Designing a minibinder against a bacterial nucleotidyltransferase family protein

Target sequence: MNLNADLKEFLGLLNSRGVDYVIVGAHCLAFHGRPRYTGDLDILISPTPDNAAKIAKLVVAFGFEEVSEEDFLERDQLIQLGRAPYRIDLLTGLLGVETKEALATKVHATLEDIPVPMLSKRLLIKNKAAVGRPQDLADLETLKDQ

Starting binder sequence: MRKLTPEELAEKLLEDEEFVEKFRELVDEYLASDVTSYVVLKKLLRFFKDYVEEKYGPISADDFYEAYNLVMRGFVPEYNGISDSAFELWWGEN

Co-folded model of the target and the binder:
Amino acid sequence: MNLNADLKEFLGLLNSRGVDYVIVGAHCLAFHGRPRYTGDLDILISPTPDNAAKIAKLVVAFGFEEVSEEDFLERDQLIQLGRAPYRIDLLTGLLGVETKEALATKVHATLEDIPVPMLSKRLLIKNKAAVGRPQDLADLETLKDQ
Amino acid sequence: MRKLTPEELAEKLLEDEEFVEKFRELVDEYLASDVTSYVVLKKLLRFFKDYVEEKYGPISADDFYEAYNLVMRGFVPEYNGISDSAFELWWGEN
């Protein structure tokens, strides 16, 4: 599934404003080897004061006015922007993975010609193992075979 | 008696006046904004799981995911489903 123009604009803002992030979820899974349809863009962010300030301002500038810096400082937080057909999930935690490690081990990639950092394959495997649904275990086995 | 499918469970919940009355309040909170905090999501998911498990017994992650999405579409016809990332984060905490 291709990104829509709004999601591409959001990624451009993340990059231009120097936000510390990595792409996770289905787009990351597709990058490392298992294609999936998704309407969601899943982003793990560093929950530091400087990064939280950048994210809060960006989200407000993008048109979502009901956020604050405090929302992005909490550990294991999720803020979801939008609804159908496309949503942006902003997370400060990922099950089974330390956020600092995720952000320190970024893999450089592109989504629709936009440079983005991706969660490493090793950490994606770790996340899938921790979640543990049958679907996640199947994804994990596919990733390990590569 | 056979186990309820997620579709049968969703149907029973949407006909359950107590469930609908209480769940509508949480759905209205969700619909009040196009920004959904984790607090709002947790309220919806916790209420749904607690209500279902009290009345029908333990529910698997896969059955929960499907039944929850069907019930939400009964309140919000264009509902695209709970995001995988949100569900994974919440379910992993139990």
């Amino acid at each position: 599934m291709n990104l829509n123009a709004d999601l591409k604009e959001f990624l451009g803002l993340l990059n231009s404003r120097g936000v510390d992030y990595v792409i996770v979820g289905a787009h990351c899974l597709a990058f490392h080897g298992r294609p999936r349809y998704t309407g969601d863009l899943d982003i793990l962010i560093s929950p530091t004061p400087d990064n939280a300030a950048k994210i809060a301002k960006l989200v407000v500038a993008f048109g979502f006015e009901e956020v604050s810096e405090e929302d992005f400082l909490e550990r294991d937080q999720l803020i979801q922007l939008g609804r159908a057909p496309y949503r942006i999930d902003l997370l400060t935690g990922l099950l089974g993975v330390e956020t600092k490690e995720a952000l320190a081990t970024k893999v450089h990639a592109t989504l629709e010609d936009i440079p983005v950092p991706m969660l490493s394959k090793r950490l994606l495997i770790k996340n899938k193992a921790a979640v543990g649904r049958p679907q996640d275990l199947a994804d994990l086995e596919t990733l390990k075979d590569q | 008696m056979r186990k309820l499918t997620p579709e049968e469970l969703a149907e029973k919940l949407l006909e359950d006046e107590e469930f609908v009355e209480k769940f509508r309040e949480l759905v209205d909170e969700y619909l009040a904004s196009d920004v959904t905090s984790y607090v709002v999501l947790k309220k919806l998911l916790r209420f749904f799981k607690d209500y279902v498990e009290e009345k029908y017994g333990p529910i698997s992650a896969d059955d929960f995911y499907e039944a929850y999405n069907l019930v939400m579409r009964g309140f919000v016809p264009e509902y695209n489903g709970i995001s995988d990332s949100a569900f994974e984060l919440w379910w992993g905490e139990n």

All structures and binding outcomes here are computational predictions, and none was measured.

The first mutant carried the binder edits p.Ser33Arg and p.Asp84Lys, and predicted affinity decreased sharply. In the starting design, loop residue Ser33 had hydrogen-bonded to target Glu66 and Arg83, while Asp84 had no lasting contact. The mutant could not be placed reliably on the target, leaving the cause unclear.

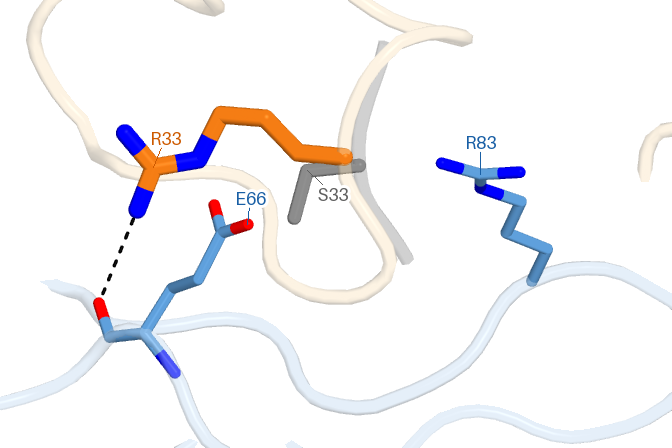
The edit p.Ser33Arg beside target Glu66 and Arg83, with the old side chain gray, the new one orange and target residues blue. Each close-up shows one of several predicted models, with close polar atoms joined by dashes; the text goes by what most predictions agree on, which may be fewer bonds.

Next came p.Tyr30Asn, p.Ile82Leu, p.Phe87Tyr and p.Glu88Leu, together predicted to diminish binding greatly. Binder Tyr30 had rested against target Arg83, Phe87 against Arg133, and Glu88 had formed a salt bridge with Arg133. Disturbing these may have mattered, but again no reliable complex emerged.

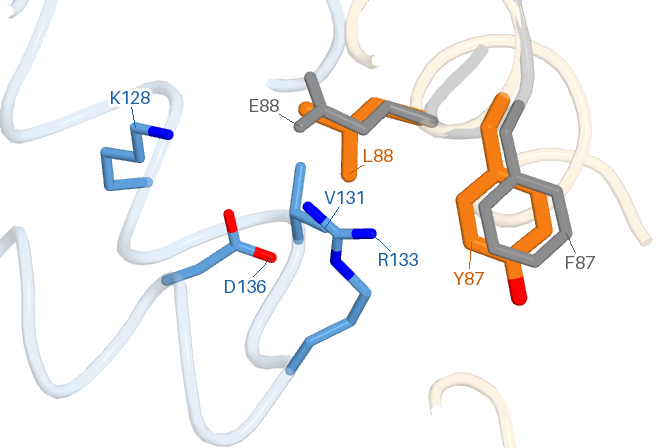
The edits p.Glu88Leu and p.Phe87Tyr near target Val131, Arg133 and Asp136.

With p.Asp34Pro and p.Ser37Lys, predicted affinity increased. Binder Pro34 kept the packing on target Phe64 and the backbone hydrogen bond to Gly82, perhaps stiffening its loop. On the adjoining strand, Ser37 had only grazed the target, whereas the long, positive Lys37 formed a salt bridge with target Asp71, packed against Ile79 and hydrogen-bonded to the Glu66 backbone. This mutant became the running best.

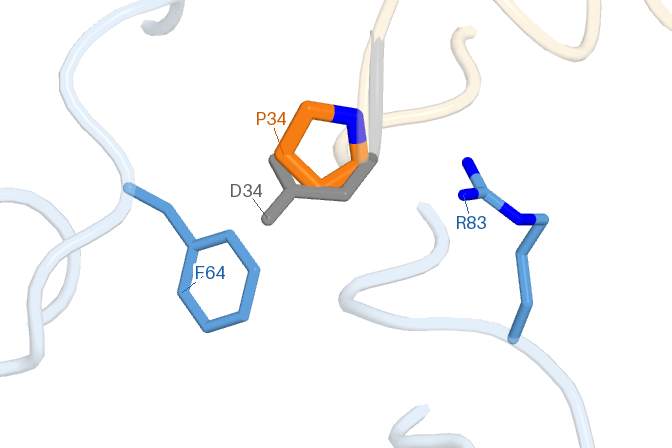
The edit p.Asp34Pro beside target Phe64 and Arg83.

The mutant with p.Ser33Arg, p.Tyr65Lys and p.Ser85Asn was expected to be a much weaker binder. Its Arg33 formed a salt bridge with target Glu66 but lost the backbone bond to Arg83, and Lys65 put positive charge near target Arg133. In the binder's last helix, Asn85 gave up serine's hydrogen bond to target Asp42. Any of these could have contributed.

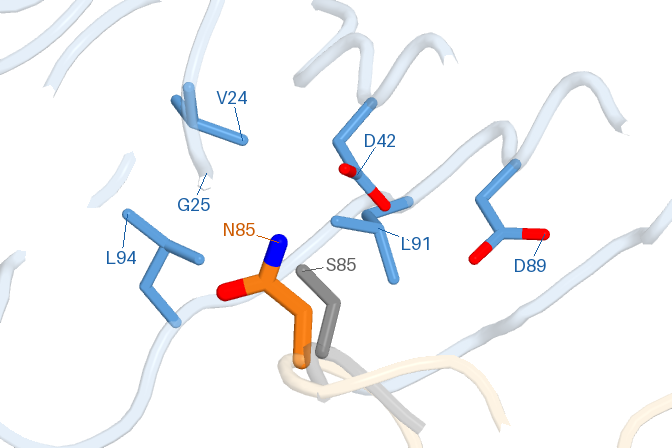
The edit p.Ser85Asn among target Asp42, Asp89, Leu91 and Leu94.

Pairing p.Ser33Arg with p.Gly92Met lowered predicted affinity steeply. Binder Arg33 gained the salt bridge with target Glu66, and Met92 packed on target Leu95, which glycine had scarcely reached. However, binder Leu41 and Ser83 both lost hold of target Gln80, so local gains may have come at the expense of the wider fit.

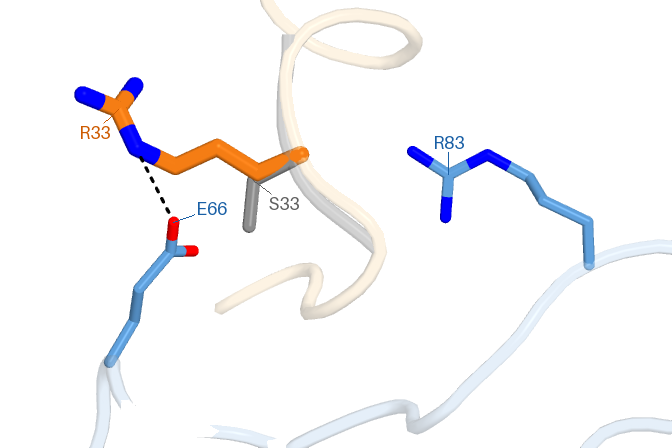
The edit p.Ser33Arg with target Glu66 and Arg83.

The edits p.Leu41Gln, p.Glu78Leu and p.Leu89Arg were predicted to diminish binding. Binder Arg89 added a salt bridge with target Asp76 and a hydrogen bond to the Gly93 backbone. Yet polar Gln41 largely lost leucine's packing on target Gln80, Lys37 left target Ile79, and Leu78 found no steady partner. The lost packing possibly outweighed the new charge pair.

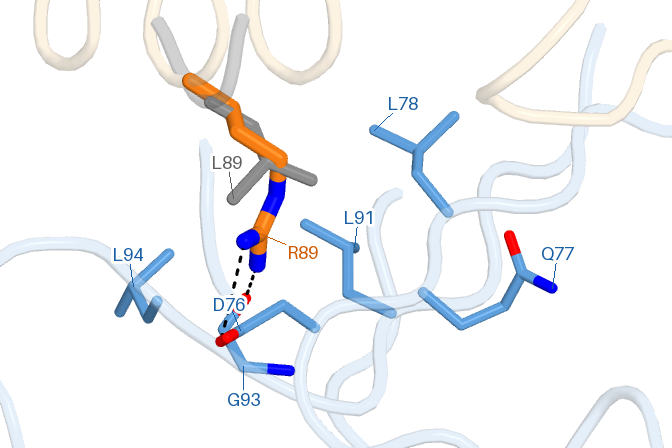
The edit p.Leu89Arg near target Asp76 and Gly93.

For p.Tyr65Lys with p.Glu78Asp, predicted affinity was essentially unchanged. Binder Lys65 brought like charge near target Arg133, which tyrosine had only brushed, and Asp78 remained marginal at target Ala84. Both positions seemed peripheral at this stage, and neither edit was kept.

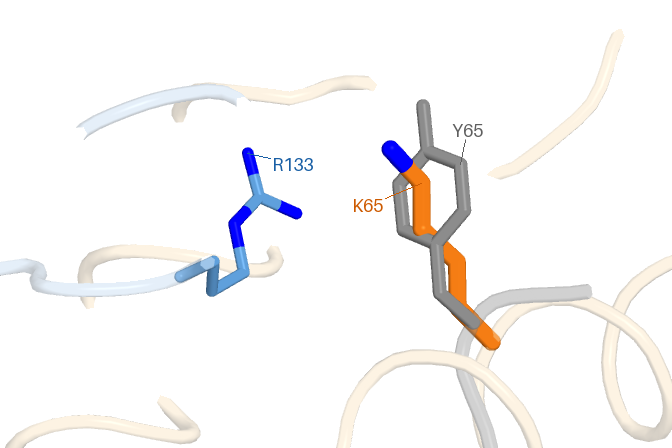
The edit p.Tyr65Lys beside target Arg133.

Combining p.Glu78Asp, p.Ser83Asn, p.Asp84Glu and p.Ser85Asn was predicted to boost binding. Binder Asn83 kept the hydrogen bond to target Asp89, exchanged Gln80 for Asp42 and packed on Leu78. Binder Asn85 left Asp42 for target Leu94, Asn127 and the Leu95 backbone. The longer Glu84 took over the salt bridge to target Arg133 from Glu88, and Asp78 settled against target Ala84. Asn85 may have suited this mutant, unlike the earlier one, because Asn83 now engaged Asp42. All four edits entered the running best.

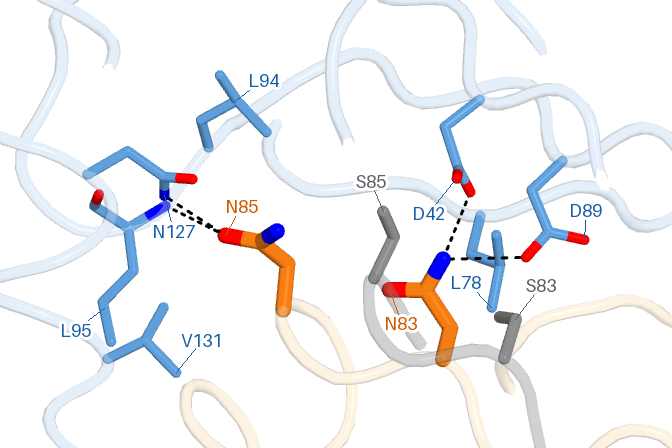
The edits p.Ser83Asn and p.Ser85Asn among target Asp42, Asp89, Leu94, Leu95 and Asn127.

A mutant bearing p.Arg46Lys, p.Asn83Ser, p.Glu88Gly and p.Trp90Phe was expected to be a weaker binder. Its Ser83 held target Asp89 but not Asp42 or Leu78, although Asn85 returned to Asp42. Glycine at binder position 88 removed packing on target Val131 and Arg133 and may have loosened the helix. Binder positions 46 and 90 had no stable target contact before or after.

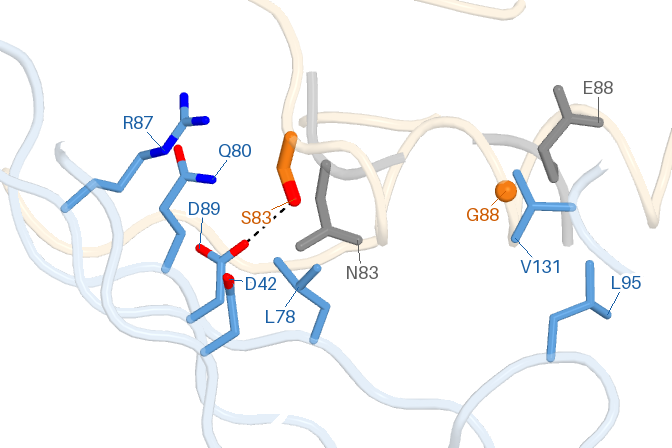
The edits p.Asn83Ser and p.Glu88Gly near target Asp42, Asp89 and Val131.

Together, p.Ser33Arg, p.Leu89Val and p.Gly92Met left predicted affinity about level, and the running best stood. Binder Arg33 again paired with target Glu66, while Val89 and Met92 both packed on target Leu95. Two of these edits had earlier accompanied a large predicted loss. This time binder Leu41 gained packing on target Gln80, so Val89 or the changed background may have accommodated them.

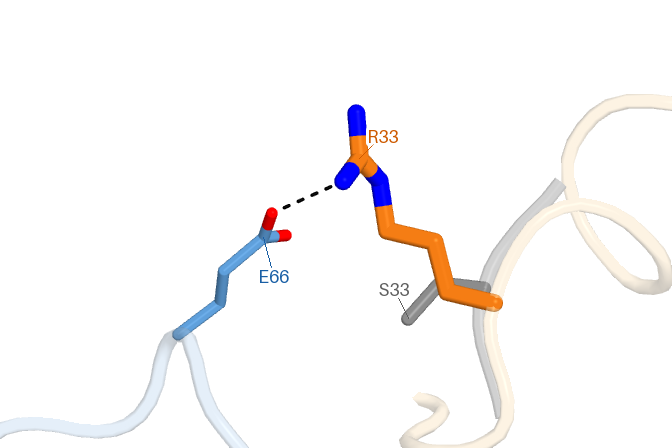
The edit p.Ser33Arg beside target Glu66.

Predicted affinity decreased with p.Ser33Arg and p.Asn80Pro. Binder Arg33 made its usual salt bridge, but Pro80 kept only the packing on target Ala84, losing Arg87 and the hydrogen bond to Asp40. Proline has no hydrogen-bond donor and restricts the backbone, which plausibly suited this polar spot poorly.

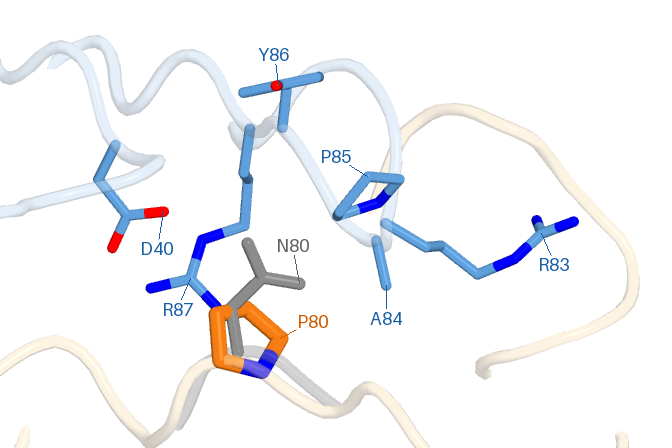
The edit p.Asn80Pro near target Asp40, Ala84 and Arg87.

The pair p.Asp62Glu and p.Glu66Gly made little difference to predicted binding and was not retained. Both lay in the binder's fourth helix. Glu62 preserved the salt bridge to target Arg133 and packed on Pro134, while Gly66 lost its own bridge to Arg133. With other binder acids nearby, that bridge may have been redundant.

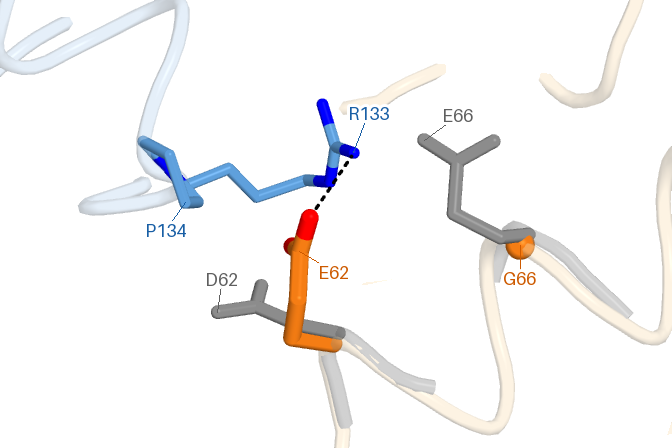
The edits p.Asp62Glu and p.Glu66Gly near target Arg133 and Pro134.

Introducing p.Lys37Arg, p.Tyr65Trp, p.Asn83Gln and p.Asn85His gave a weaker predicted binder. Its Arg37 kept most of lysine's contacts, but Trp65 drew away from target Arg133, as did the Glu84 salt bridge. Binder Gln83 lost the hydrogen bond to target Asp89, and His85 traded Asn127 and the Leu95 backbone for Gly25 and Leu91. The larger side chains perhaps fitted this polar network less well.

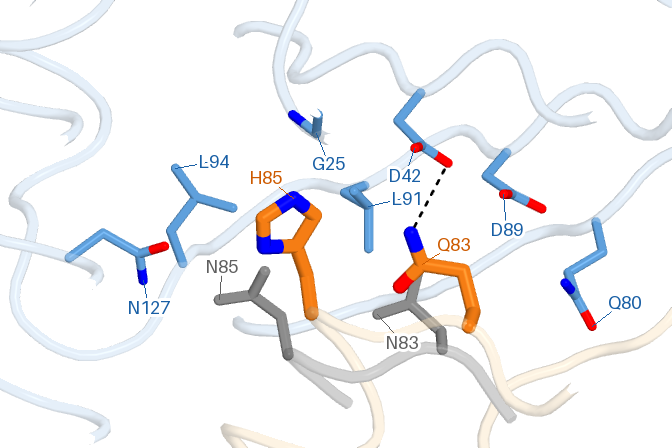
The edits p.Asn83Gln and p.Asn85His among target Gly25, Asp42, Asp89 and Asn127.

With p.Val71Ala, p.Ala86Ser and p.Glu88Ala, the design was expected to be a stronger binder. Its position 71 stayed off the interface, Ser86 kept the packing on target Leu78, and Leu41 joined it there. Binder Ala88 retained target Val131 but released Arg133. The contacts explained little, though helix-favoring alanine may have helped by thinning the negative charge near target Asp136. These edits were carried into the running best.

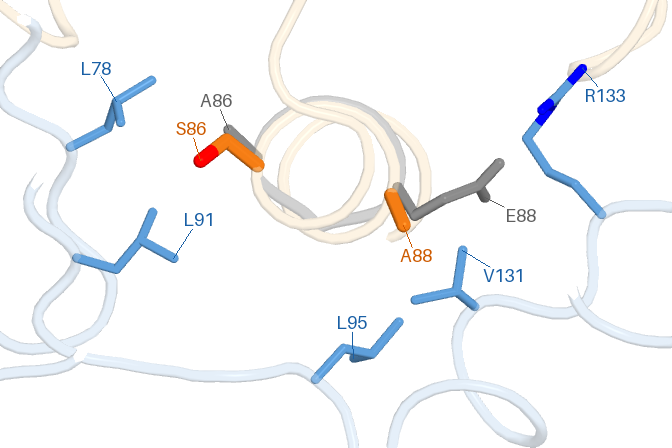
The edits p.Glu88Ala and p.Ala86Ser near target Leu78, Val131 and Arg133.

Predicted affinity decreased greatly with p.Lys37Ser, p.Tyr65Met, p.Asn83Ser and p.Glu84Asp. Binder Ser37 lost the salt bridge to target Asp71, and Ser83 lost Asp42 and Leu78. Binder Met65 hardly reached target Arg133, while Asp84 kept that salt bridge but left Val131. Shortening side chains in separate patches probably compounded the loss.

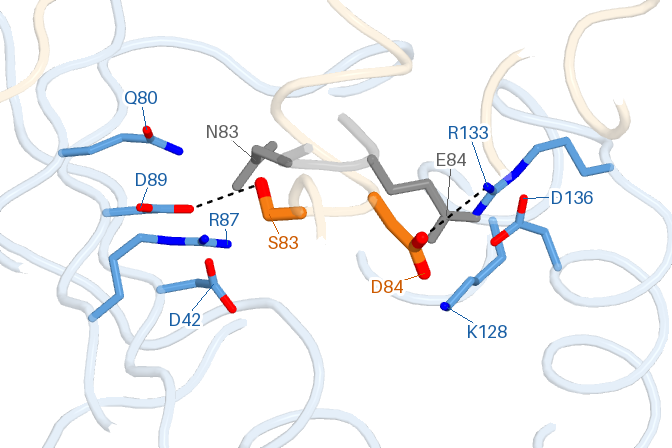
The edits p.Asn83Ser and p.Glu84Asp near target Asp42, Asp89 and Arg133.

The combination of p.Val35Met and p.Asn83His was predicted to diminish binding. On the binder's strand, Met35 kept valine's contacts, including target Phe64, Val67 and Leu81, and added Ile79. However, His83 lost target Leu78 and the hydrogen bond to Asp89, and binder Glu84 swapped its salt bridge from Arg133 to Lys128. The extra hydrophobic contact apparently did not compensate.

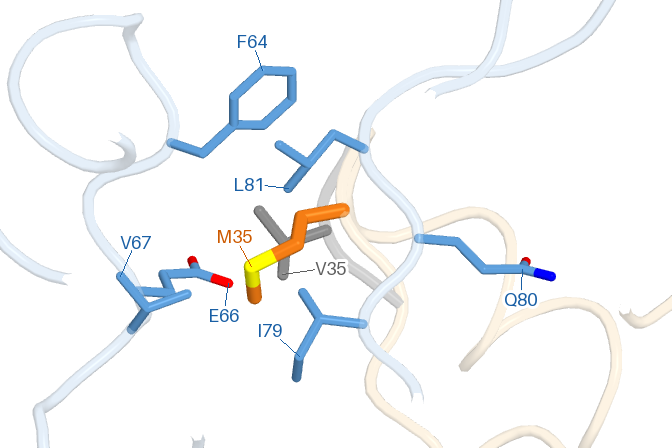
The edit p.Val35Met among target Phe64, Val67, Ile79 and Leu81.

The mutant carrying p.Tyr65Asn, p.Ile82Lys and p.Asn83Arg was expected to be a far weaker binder. It had no dependable modelled placement, so any explanation is tentative. The edits removed Tyr65 from target Arg133, put a positive charge near target Arg87, and replaced the compact Asn83 between target Asp42 and Asp89 with a much longer residue.

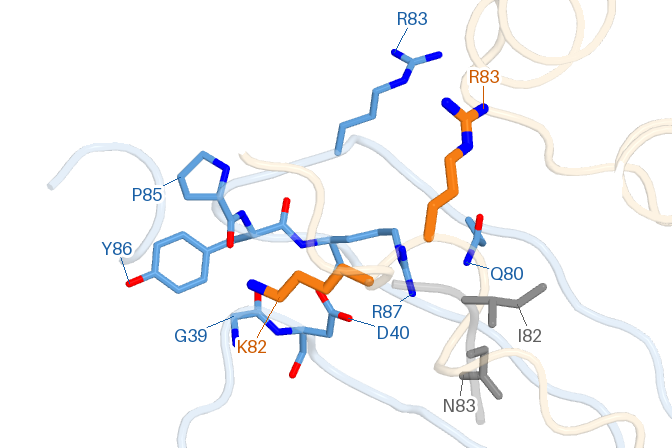
The edits p.Asn83Arg and p.Ile82Lys, laid onto the earlier design's pose, near target Asp40, Gln80 and Arg87.

The best design overall carried p.Asp34Pro, p.Ser37Lys, p.Val71Ala, p.Glu78Asp, p.Ser83Asn, p.Asp84Glu, p.Ser85Asn, p.Ala86Ser and p.Glu88Ala. It was predicted to bind far more strongly than the start, with a confidently modelled interface.

Final binder sequence: MRKLTPEELAEKLLEDEEFVEKFRELVDEYLASPVTKYVVLKKLLRFFKDYVEEKYGPISADDFYEAYNLAMRGFVPDYNGINENSFALWWGEN

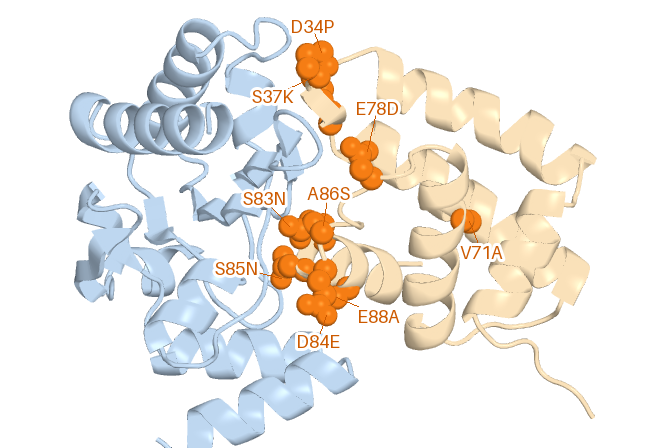
The final complex, with the target pale blue, the binder pale orange and side chains differing from the start as orange spheres.

Because edits came in groups, individual preferences remain inferences. The predictions favored a binder whose residues 34 to 38 made backbone hydrogen bonds to target Gly82, Gln80 and Leu78. That segment carried proline at 34, hydrophobic valine at 35 against target Phe64 and Leu81, and a long positive side chain at 37 for target Asp71, with Leu41 packing nearby.

Across the rest of the interface, they favored compact amides: binder Asn80 for target Asp40, Asn83 for Asp42 and Asp89, and Asn85 for Asn127 and the Leu95 backbone. Target Arg133 was served by acids at binder positions 62 and 84 and by Tyr65, while a small, neutral Ala88 sufficed against target Val131.

The predictions argued against shortening binder Lys37, making Leu41 polar, placing proline at 80, or either shrinking or enlarging Asn83. They also favored keeping Ser33, since no mutant with arginine there improved predicted binding, even when it added a salt bridge.